# Fitting a minibinder to a type III secretion chaperone

The site on this type III secretion system chaperone from Pseudomonadota poses a mixed chemical problem. A helix presents greasy side chains among charged ones, while a neighboring strand offers backbone groups for hydrogen bonding. A binder has to cover the nonpolar surface without stranding the polar groups. All structures and binding effects here are predicted by a model, and none is an experimental observation.

Target sequence: MNANLATRYGALNKILESLGMTLSDTEQCAGEGGYRIDFEKNFTIELQHLGGSDCRVSARIFSLGKSLQVQENQIKLALALFGELKNDMPDGVSTAISNHDNCLRLCVEIVSENKDIIMSQFQDFVHVAFAYKQTYFQHKGMT

Starting binder, 67 residues: ELSLEEYLEEKAAQVEDPDERRIIEILLEFAREFGGPNAERAAASLARAVVDFLERNRRRRRRRRRR

A model of the two together, with the target as the first chain:
Amino acid sequence: MNANLATRYGALNKILESLGMTLSDTEQCAGEGGYRIDFEKNFTIELQHLGGSDCRVSARIFSLGKSLQVQENQIKLALALFGELKNDMPDGVSTAISNHDNCLRLCVEIVSENKDIIMSQFQDFVHVAFAYKQTYFQHKGMT
Amino acid sequence: ELSLEEYLEEKAAQVEDPDERRIIEILLEFAREFGGPNAERAAASLARAVVDFLERNRRRRRRRRRR
Repeated sequence: MNANLATRYGALNKILESLGMTLSDTEQCAGEGGYRIDFEKNFTIELQHLGGSDCRVSARIFSLGKSLQVQENQIKLALALFGELKNDMPDGVSTAISNHDNCLRLCVEIVSENKDIIMSQFQDFVHVAFAYKQTYFQHKGMT
Repeated sequence: ELSLEEYLEEKAAQVEDPDERRIIEILLEFAREFGGPNAERAAASLARAVVDFLERNRRRRRRRRRR
């Protein structure tokens, strides 16, 4: 393990260590300094170092369809889910739609140096992101 | 300085495609009804992300579509 990389990656490194993972256990996105963790049930968390100790944590939810009609239905459902999960939504959650894959992601930025705070924020985010994705596909499956 | 509601109203007025305008109007309807501070902020960022996505894809569709 490269000790300089572990020292330089602040919250990202602390998350990996807490999960019992090494850099070789995760898939690194070439040229982006990002790491991917694949959980069961097709749930993927992406970690991106932002500089200093800061880390962006992202959860892939769904890819937007090709037609405006499909996109409209997907967006209606995505909006409704924020209402359903409002009592569980952590502070600082945002949504992004990535250019390269048109994938809607939930994101949070962890800006702490305290391991306990980092892991609490990470766990709260992962919990709500998993619930969001599972609920999305449950509702979509019913249509 | 535009609120999310004002921003979405301006974007809806600029859009020629009625299907794109309908998506923006759906976002606007939700923007008028939101409560809950954390979920409201996350949904507002979704609304802005969707507008950015529609604008990017409109340019790509115009480039590929001749008429």

The binder's second helix lies against target L68, E72, K76 and L79, and its third runs between that target helix and the V93–I97 strand. Substitutions are always in the binder, and the residues they touch belong to the target. Each mutant is compared with the baseline, the best design so far.

## I23->R + I26->R + A49->T

In helix 2, I23 and I26 rest against target E72, with I26 also reaching K76. In helix 3, A49 touches I97. The mutant ranks far worse, and the model finds no reliable binding arrangement. Arginines might seem to suit E72, but they remove nonpolar surface and bring positive charge near K76, while threonine may crowd the strand. The three effects cannot be separated.

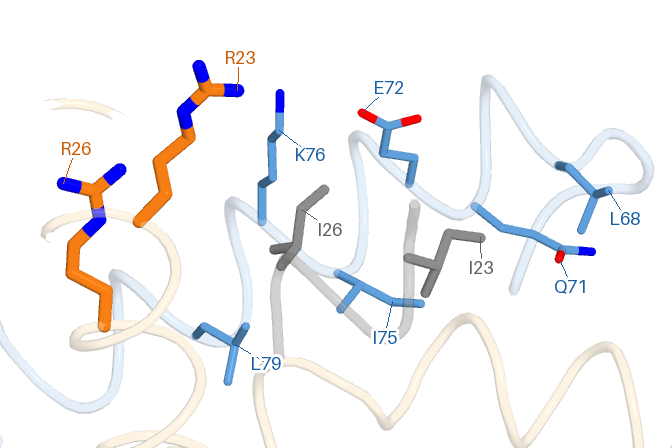
I23->R and I26->R overlaid on the earlier design's pose near target E72 and K76, with old side chains gray, new ones orange and target residues blue. Each close-up shows one of several predicted models, with close polar atoms joined by dashes; the text counts only contacts that most of the models share.

## R60->A

R60, late in helix 3, only grazes target N99 and N102. Predicted binding is essentially unchanged, so the baseline stays. Alanine makes no lasting contact, suggesting that the arginine contributes little.

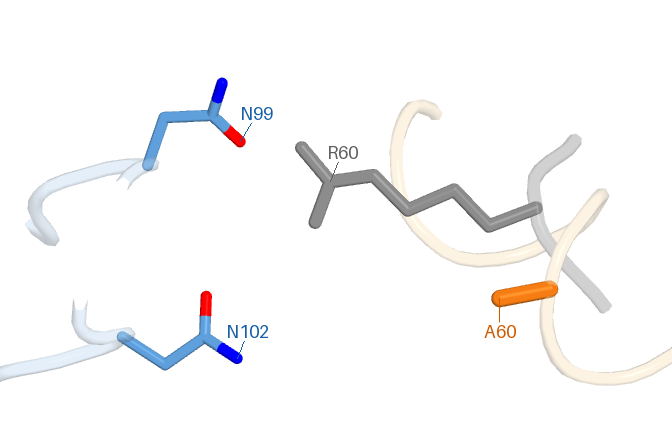
R60->A beside target N99 and N102.

## A43->Y + F53->Y

Both sit in helix 3, A43 against target F82 and F53 among L64, Q71, I97 and N102. This mutant ranks better and becomes the baseline. Y43 reaches L79, while Y53 keeps all the phenylalanine's partners and adds a hydrogen bond to Q71. A ring with a polar tip plausibly suits this half-polar pocket, though either tyrosine could supply the gain.

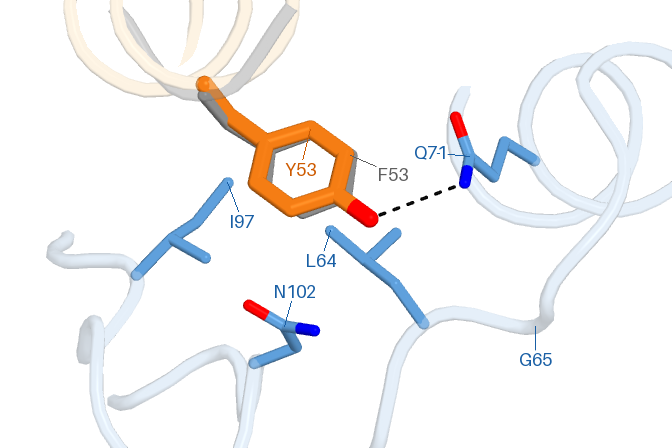
F53->Y among target L64, Q71, I97 and N102.

## L46->V + Y53->L

L46, midway along helix 3, is surrounded by target A78, L79, F82 and T95, and Y53 fills the pocket by Q71. By the model, the mutant is far less likely to bind. It has no dependable pose. Both replacements are hydrophobic but smaller, so they probably underfill two central sites at once.

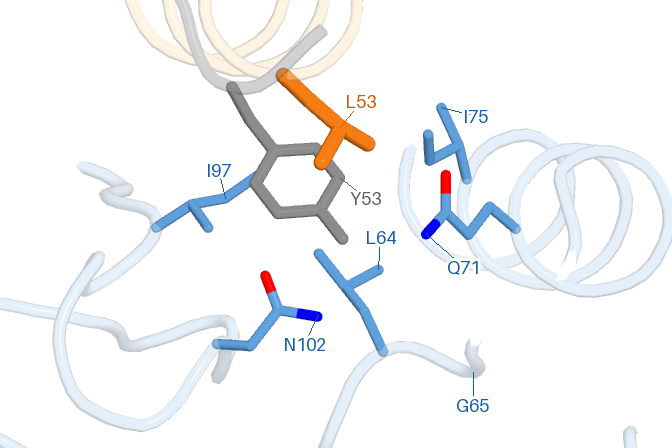
Y53->L with target L64, Q71, I75 and I97.

## F30->Y + L54->F

F30 in helix 2 leans on target L79, and L54 in helix 3 brushes L68 and Q71. The pair ranks worse and is dropped. Y30 still meets L79, F54 settles against L68, and binder S45 gains packing on T95. These contacts do not explain the decline.

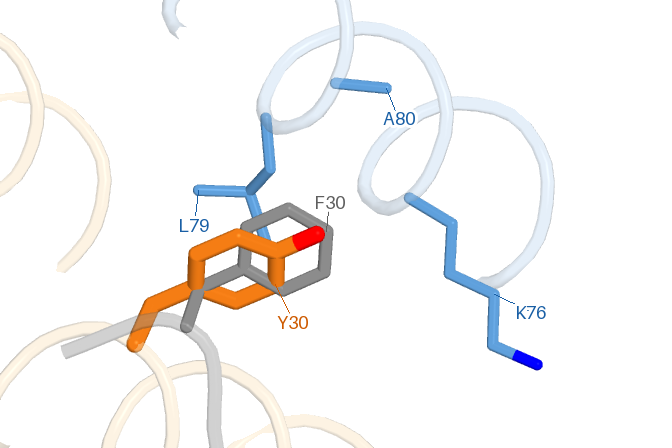
F30->Y near target K76, L79 and A80.

## A39->M

A39, near the start of helix 3, has no persistent target contact in this baseline. The mutant is expected to be a stronger binder, and M39 is carried forward. Methionine reaches F82 and K86, while binder Y43 now packs on F82 and hydrogen bonds to the G83 backbone. A long, flexible nonpolar chain apparently spans a gap that alanine leaves open.

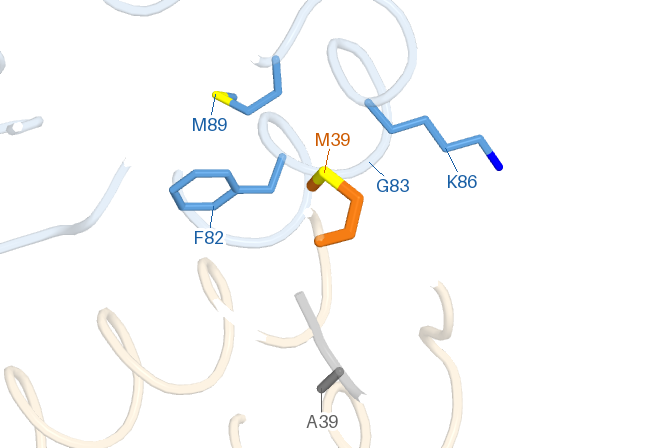
A39->M near target F82, K86 and M89, with the old binder overlaid on the new pose.

## E20->Y + F30->R + Y53->F

E20 in helix 2 touches target L68, F30 covers L79 and A80, and Y53 hydrogen bonds to Q71. The combination ranks far worse. Y20 keeps L68, but R30 retains only L79, F53 loses the hydrogen bond, and binder Y43 lets go of G83. Phenylalanine at 53 was workable in the starting design, so placing a charge against L79 may be part of the cost.

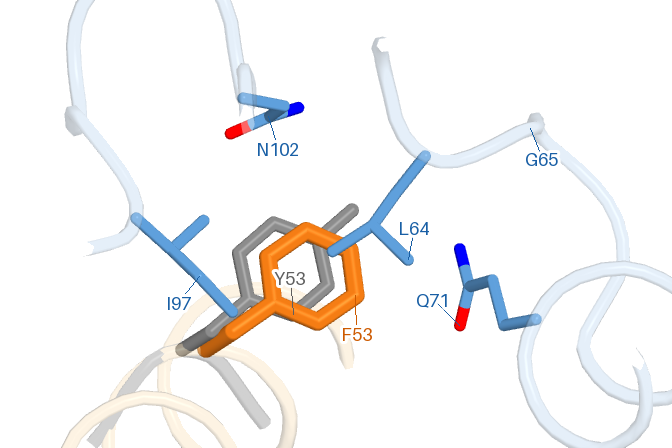
Y53->F beside target Q71, I97 and N102.

## A42->L

A42 in helix 3 touches only target F82. With leucine the design ranks about level, and the baseline is kept. L42 extends to M89, V93 and S94, and binder N38 gains backbone hydrogen bonds to M89, P90 and G92. However, binder L27, Y43 and L46 lose contacts with L79, G83 and A78 respectively, so gains and losses may cancel.

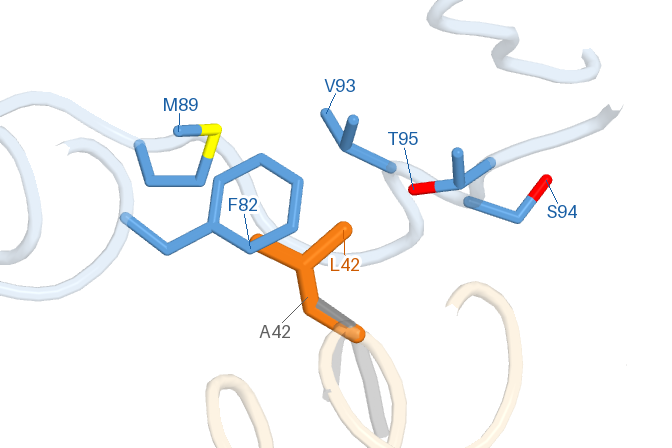
A42->L among target F82, M89, V93 and S94.

## A49->L

A49 lies against A96 and I97 of the target strand. The leucine mutant is expected to be a much weaker binder. No convincing complex emerges, as with the earlier mutant containing threonine here. Helix 3 probably passes too close to the strand to admit much more than a methyl group.

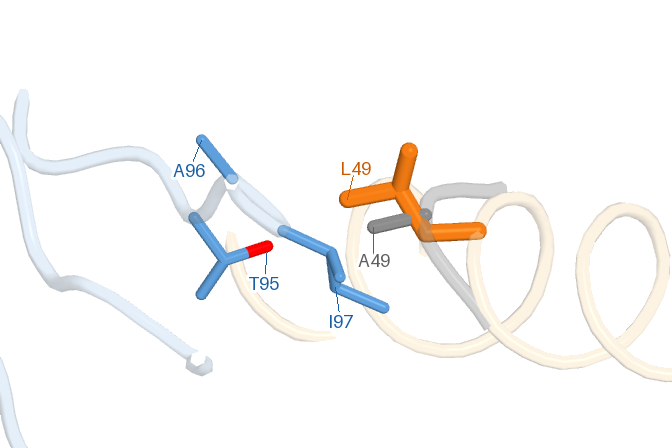
A49->L against target T95, A96 and I97.

## E20->D

E20 packs against target L68. Shortening it by one methylene makes binding far less likely, by the model. Aspartate holds no steady contact, and binder I23 and Y53 lose packing on E72 and Q71. Charge is conserved, so the likely causes are shorter reach and aspartate's poorer fit in a helix.

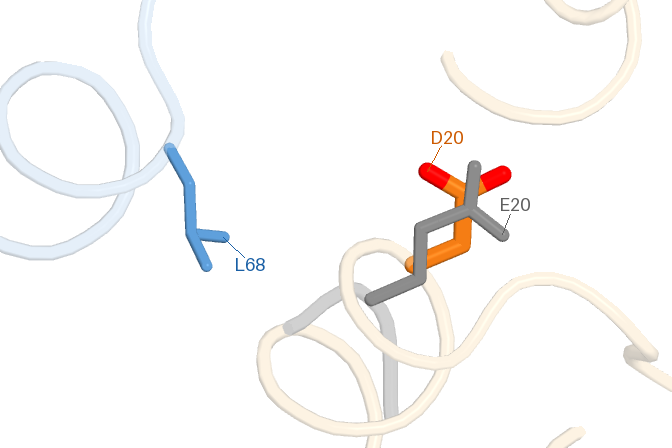
E20->D next to target L68.

## I23->T

I23 rests on target E72. Threonine ranks far worse, and the model cannot place the binder with confidence. It keeps isoleucine's branching but is smaller and polar. Even opposite a glutamate, this position seems to need nonpolar bulk, presumably to cover the carbon stem of that side chain.

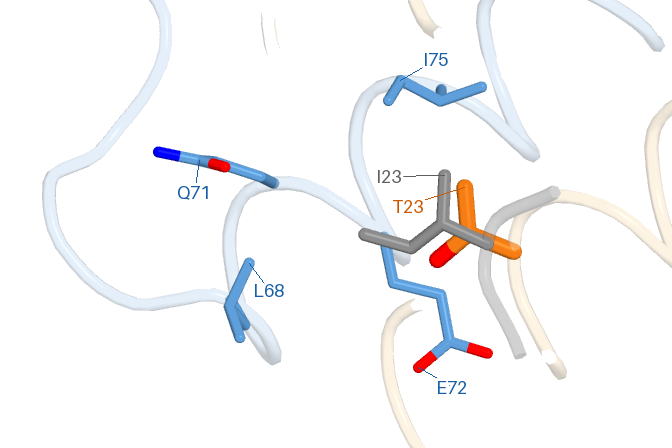
I23->T facing target L68, Q71, E72 and I75.

## Y43->K + R61->E

Y43 packs on target F82 and bonds to the G83 backbone, while R61, late in helix 3, touches L68. A much weaker binder is predicted. Neither replacement holds a contact, and binder R56 loses its hydrogen bond to the I97 backbone. Losing the ring beside F82 is a plausible cause, but it is not isolated from the charge reversal.

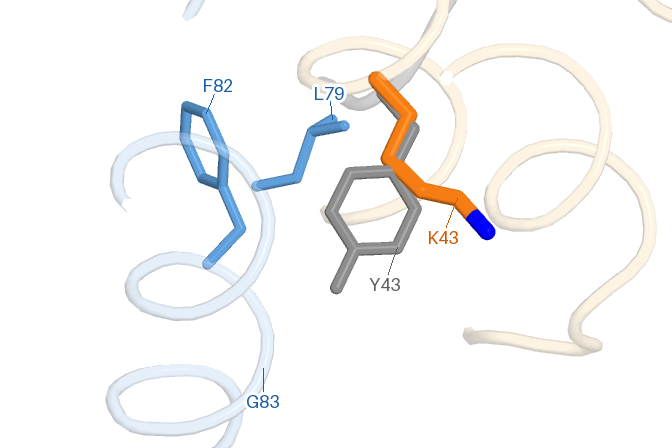
Y43->K near target L79, F82 and G83.

## I23->V + L27->G + F30->Y

Along helix 2, I23 meets target E72, L27 meets L79, and F30 meets L79 and A80. This mutant ranks far worse and yields no trustworthy pose. Valine trims an already sensitive position, and glycine both removes a side chain and tends to destabilize helices. Either could mask whatever the tyrosine does.

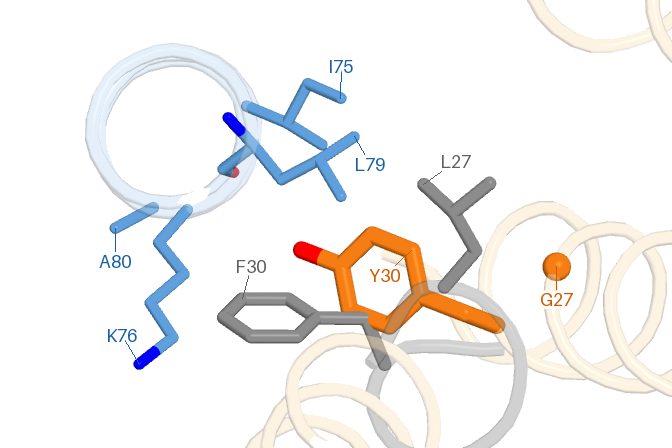
F30->Y and L27->G opposite target I75, K76, L79 and A80.

## S45->T

S45 in helix 3 packs on target S94 and hydrogen bonds to the T95 backbone. The ranking hardly moves, and serine stays. Threonine preserves the bond and adds packing on T95, while binder R41 and A42 gain contacts with V93. The shared hydroxyl probably does the useful work.

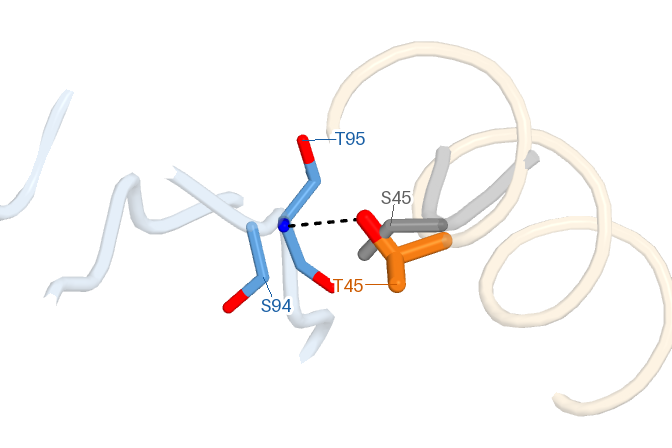
S45->T alongside target S94 and T95.

## Y53->S + R61->W

Y53 occupies the pocket formed by target L64, Q71, I97 and N102, and R61 touches L68. The model rates this mutant far less likely to bind. S53 reaches only I97, W61 finds no stable partner, and binder R56 again loses its bond to I97. The emptied pocket is the likelier cause, since serine's hydroxyl comes without the ring's reach or surface.

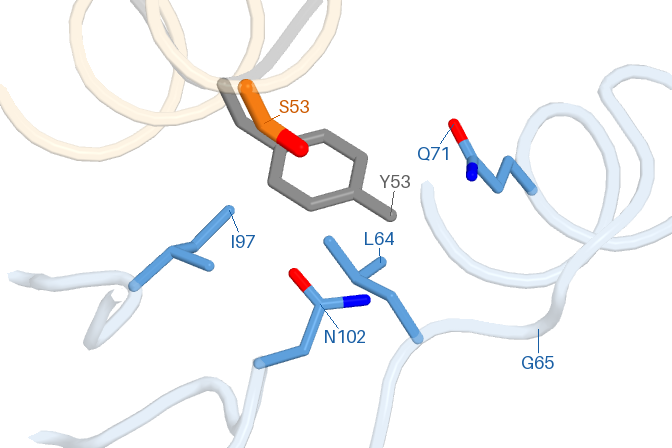
Y53->S among target L64, Q71, I97 and N102.

## D17->L + R61->F

D17, in the loop before helix 2, skims target L68, which R61 also touches. The mutant ranks much the same and is not adopted. L17 makes no regular contact, while F61 packs on L68 and Q71. Extra hydrophobic surface at this rim appears to buy little.

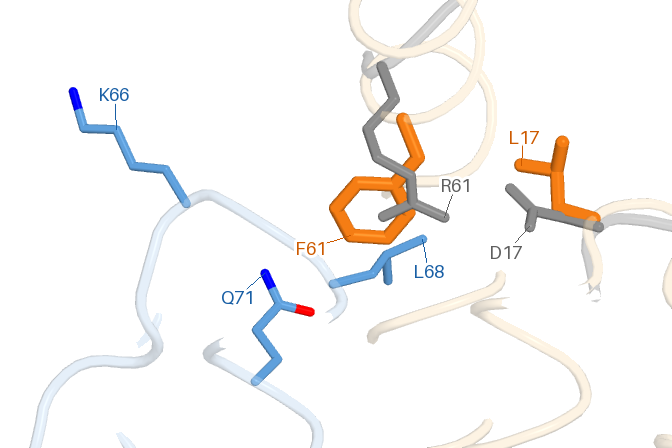
R61->F and D17->L near target K66, L68 and Q71.

## R22->E + R60->D

R22 in helix 2 forms a salt bridge with target E72, and R60 lies loosely by N99 and N102. This pair is expected to give a weaker binder. E22 still touches E72, now with like charges side by side, and D60 holds no contact. Since R60 could be removed harmlessly before, repulsion at 22 is the more plausible reason.

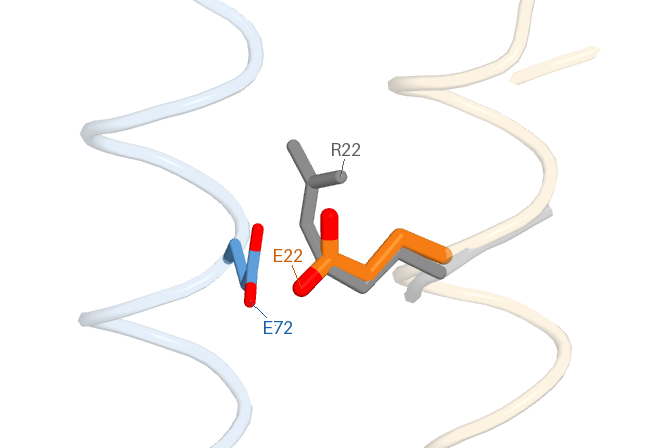
R22->E facing target E72.

## I26->V + F30->Y + A42->L

I26 touches target E72 and K76, F30 covers L79 and A80, and A42 touches F82. The mutant ranks far better and becomes the baseline. V26 keeps both partners, Y30 keeps L79, and L42 spans F82, M89, V93 and S94. Binder F34, in a loop, now packs on L79 and F82, and binder N38 bonds to the M89 backbone, although L27 leaves L79 and Y43 leaves F82 and G83.

A42->L alone was neutral, and F30->Y previously appeared only in mutants that ranked lower. The smaller valine may let the helices settle so that these side chains fit together, but no single substitution can be credited.

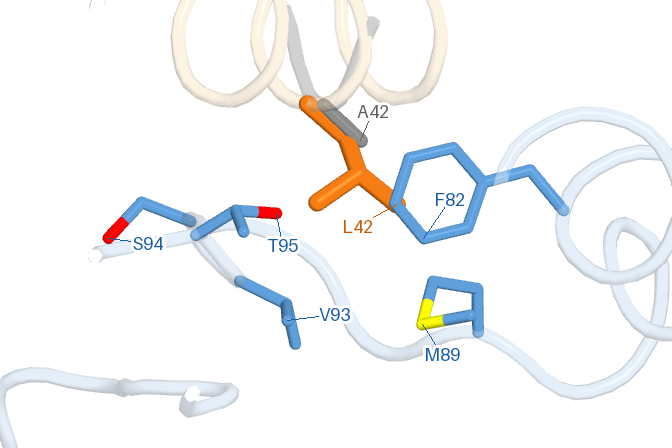
A42->L with target F82, M89, V93, S94 and T95.

## The resulting design

The best design overall carries I26->V + F30->Y + A39->M + A42->L + Y43 and Y53 in place of A43 and F53. It ranks far better than the start, with a confidently predicted interface.

Final sequence: ELSLEEYLEEKAAQVEDPDERRIIEVLLEYAREFGGPNMERLYASLARAVVDYLERNRRRRRRRRRR

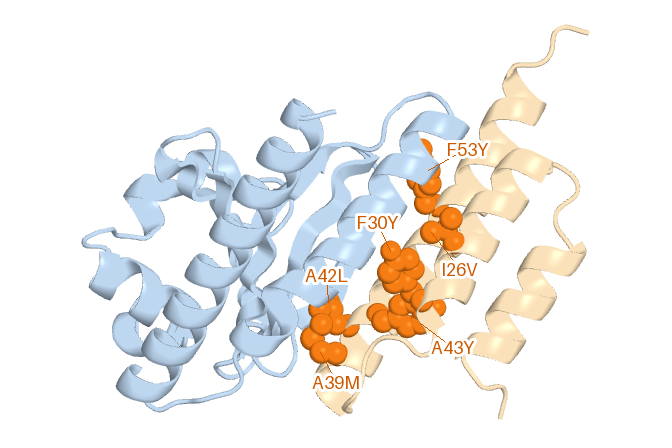
The final complex, with the target pale blue, the binder pale orange and side chains that differ from the start as orange spheres.

## What this target wants

The predictions favor broad nonpolar cover over target L79, F82 and M89, provided by binder M39, L42 and L46 with aromatic rings at 30, 34 and 43. They also favor a ring at binder 53, where tyrosine both fills the pocket and bonds to target Q71. Along the target strand, the preferred arrangement is alanine at binder 49 and a small hydroxyl side chain at 45, flanked by hydrogen bonds from binder N38 and R56.

On helix 2, the model favors isoleucine at 23, a compact hydrophobe at 26, glutamate's reach at 20 and a positive charge at 22 opposite target E72. The changes to avoid are enlarging 49, shortening 20 and making 23 smaller and polar. Mutants with several substitutions also caution against shrinking 46 or 53, placing charges at 30 or 43, and putting an acid at 22. Binder positions 17, 60 and 61 offer little predicted gain.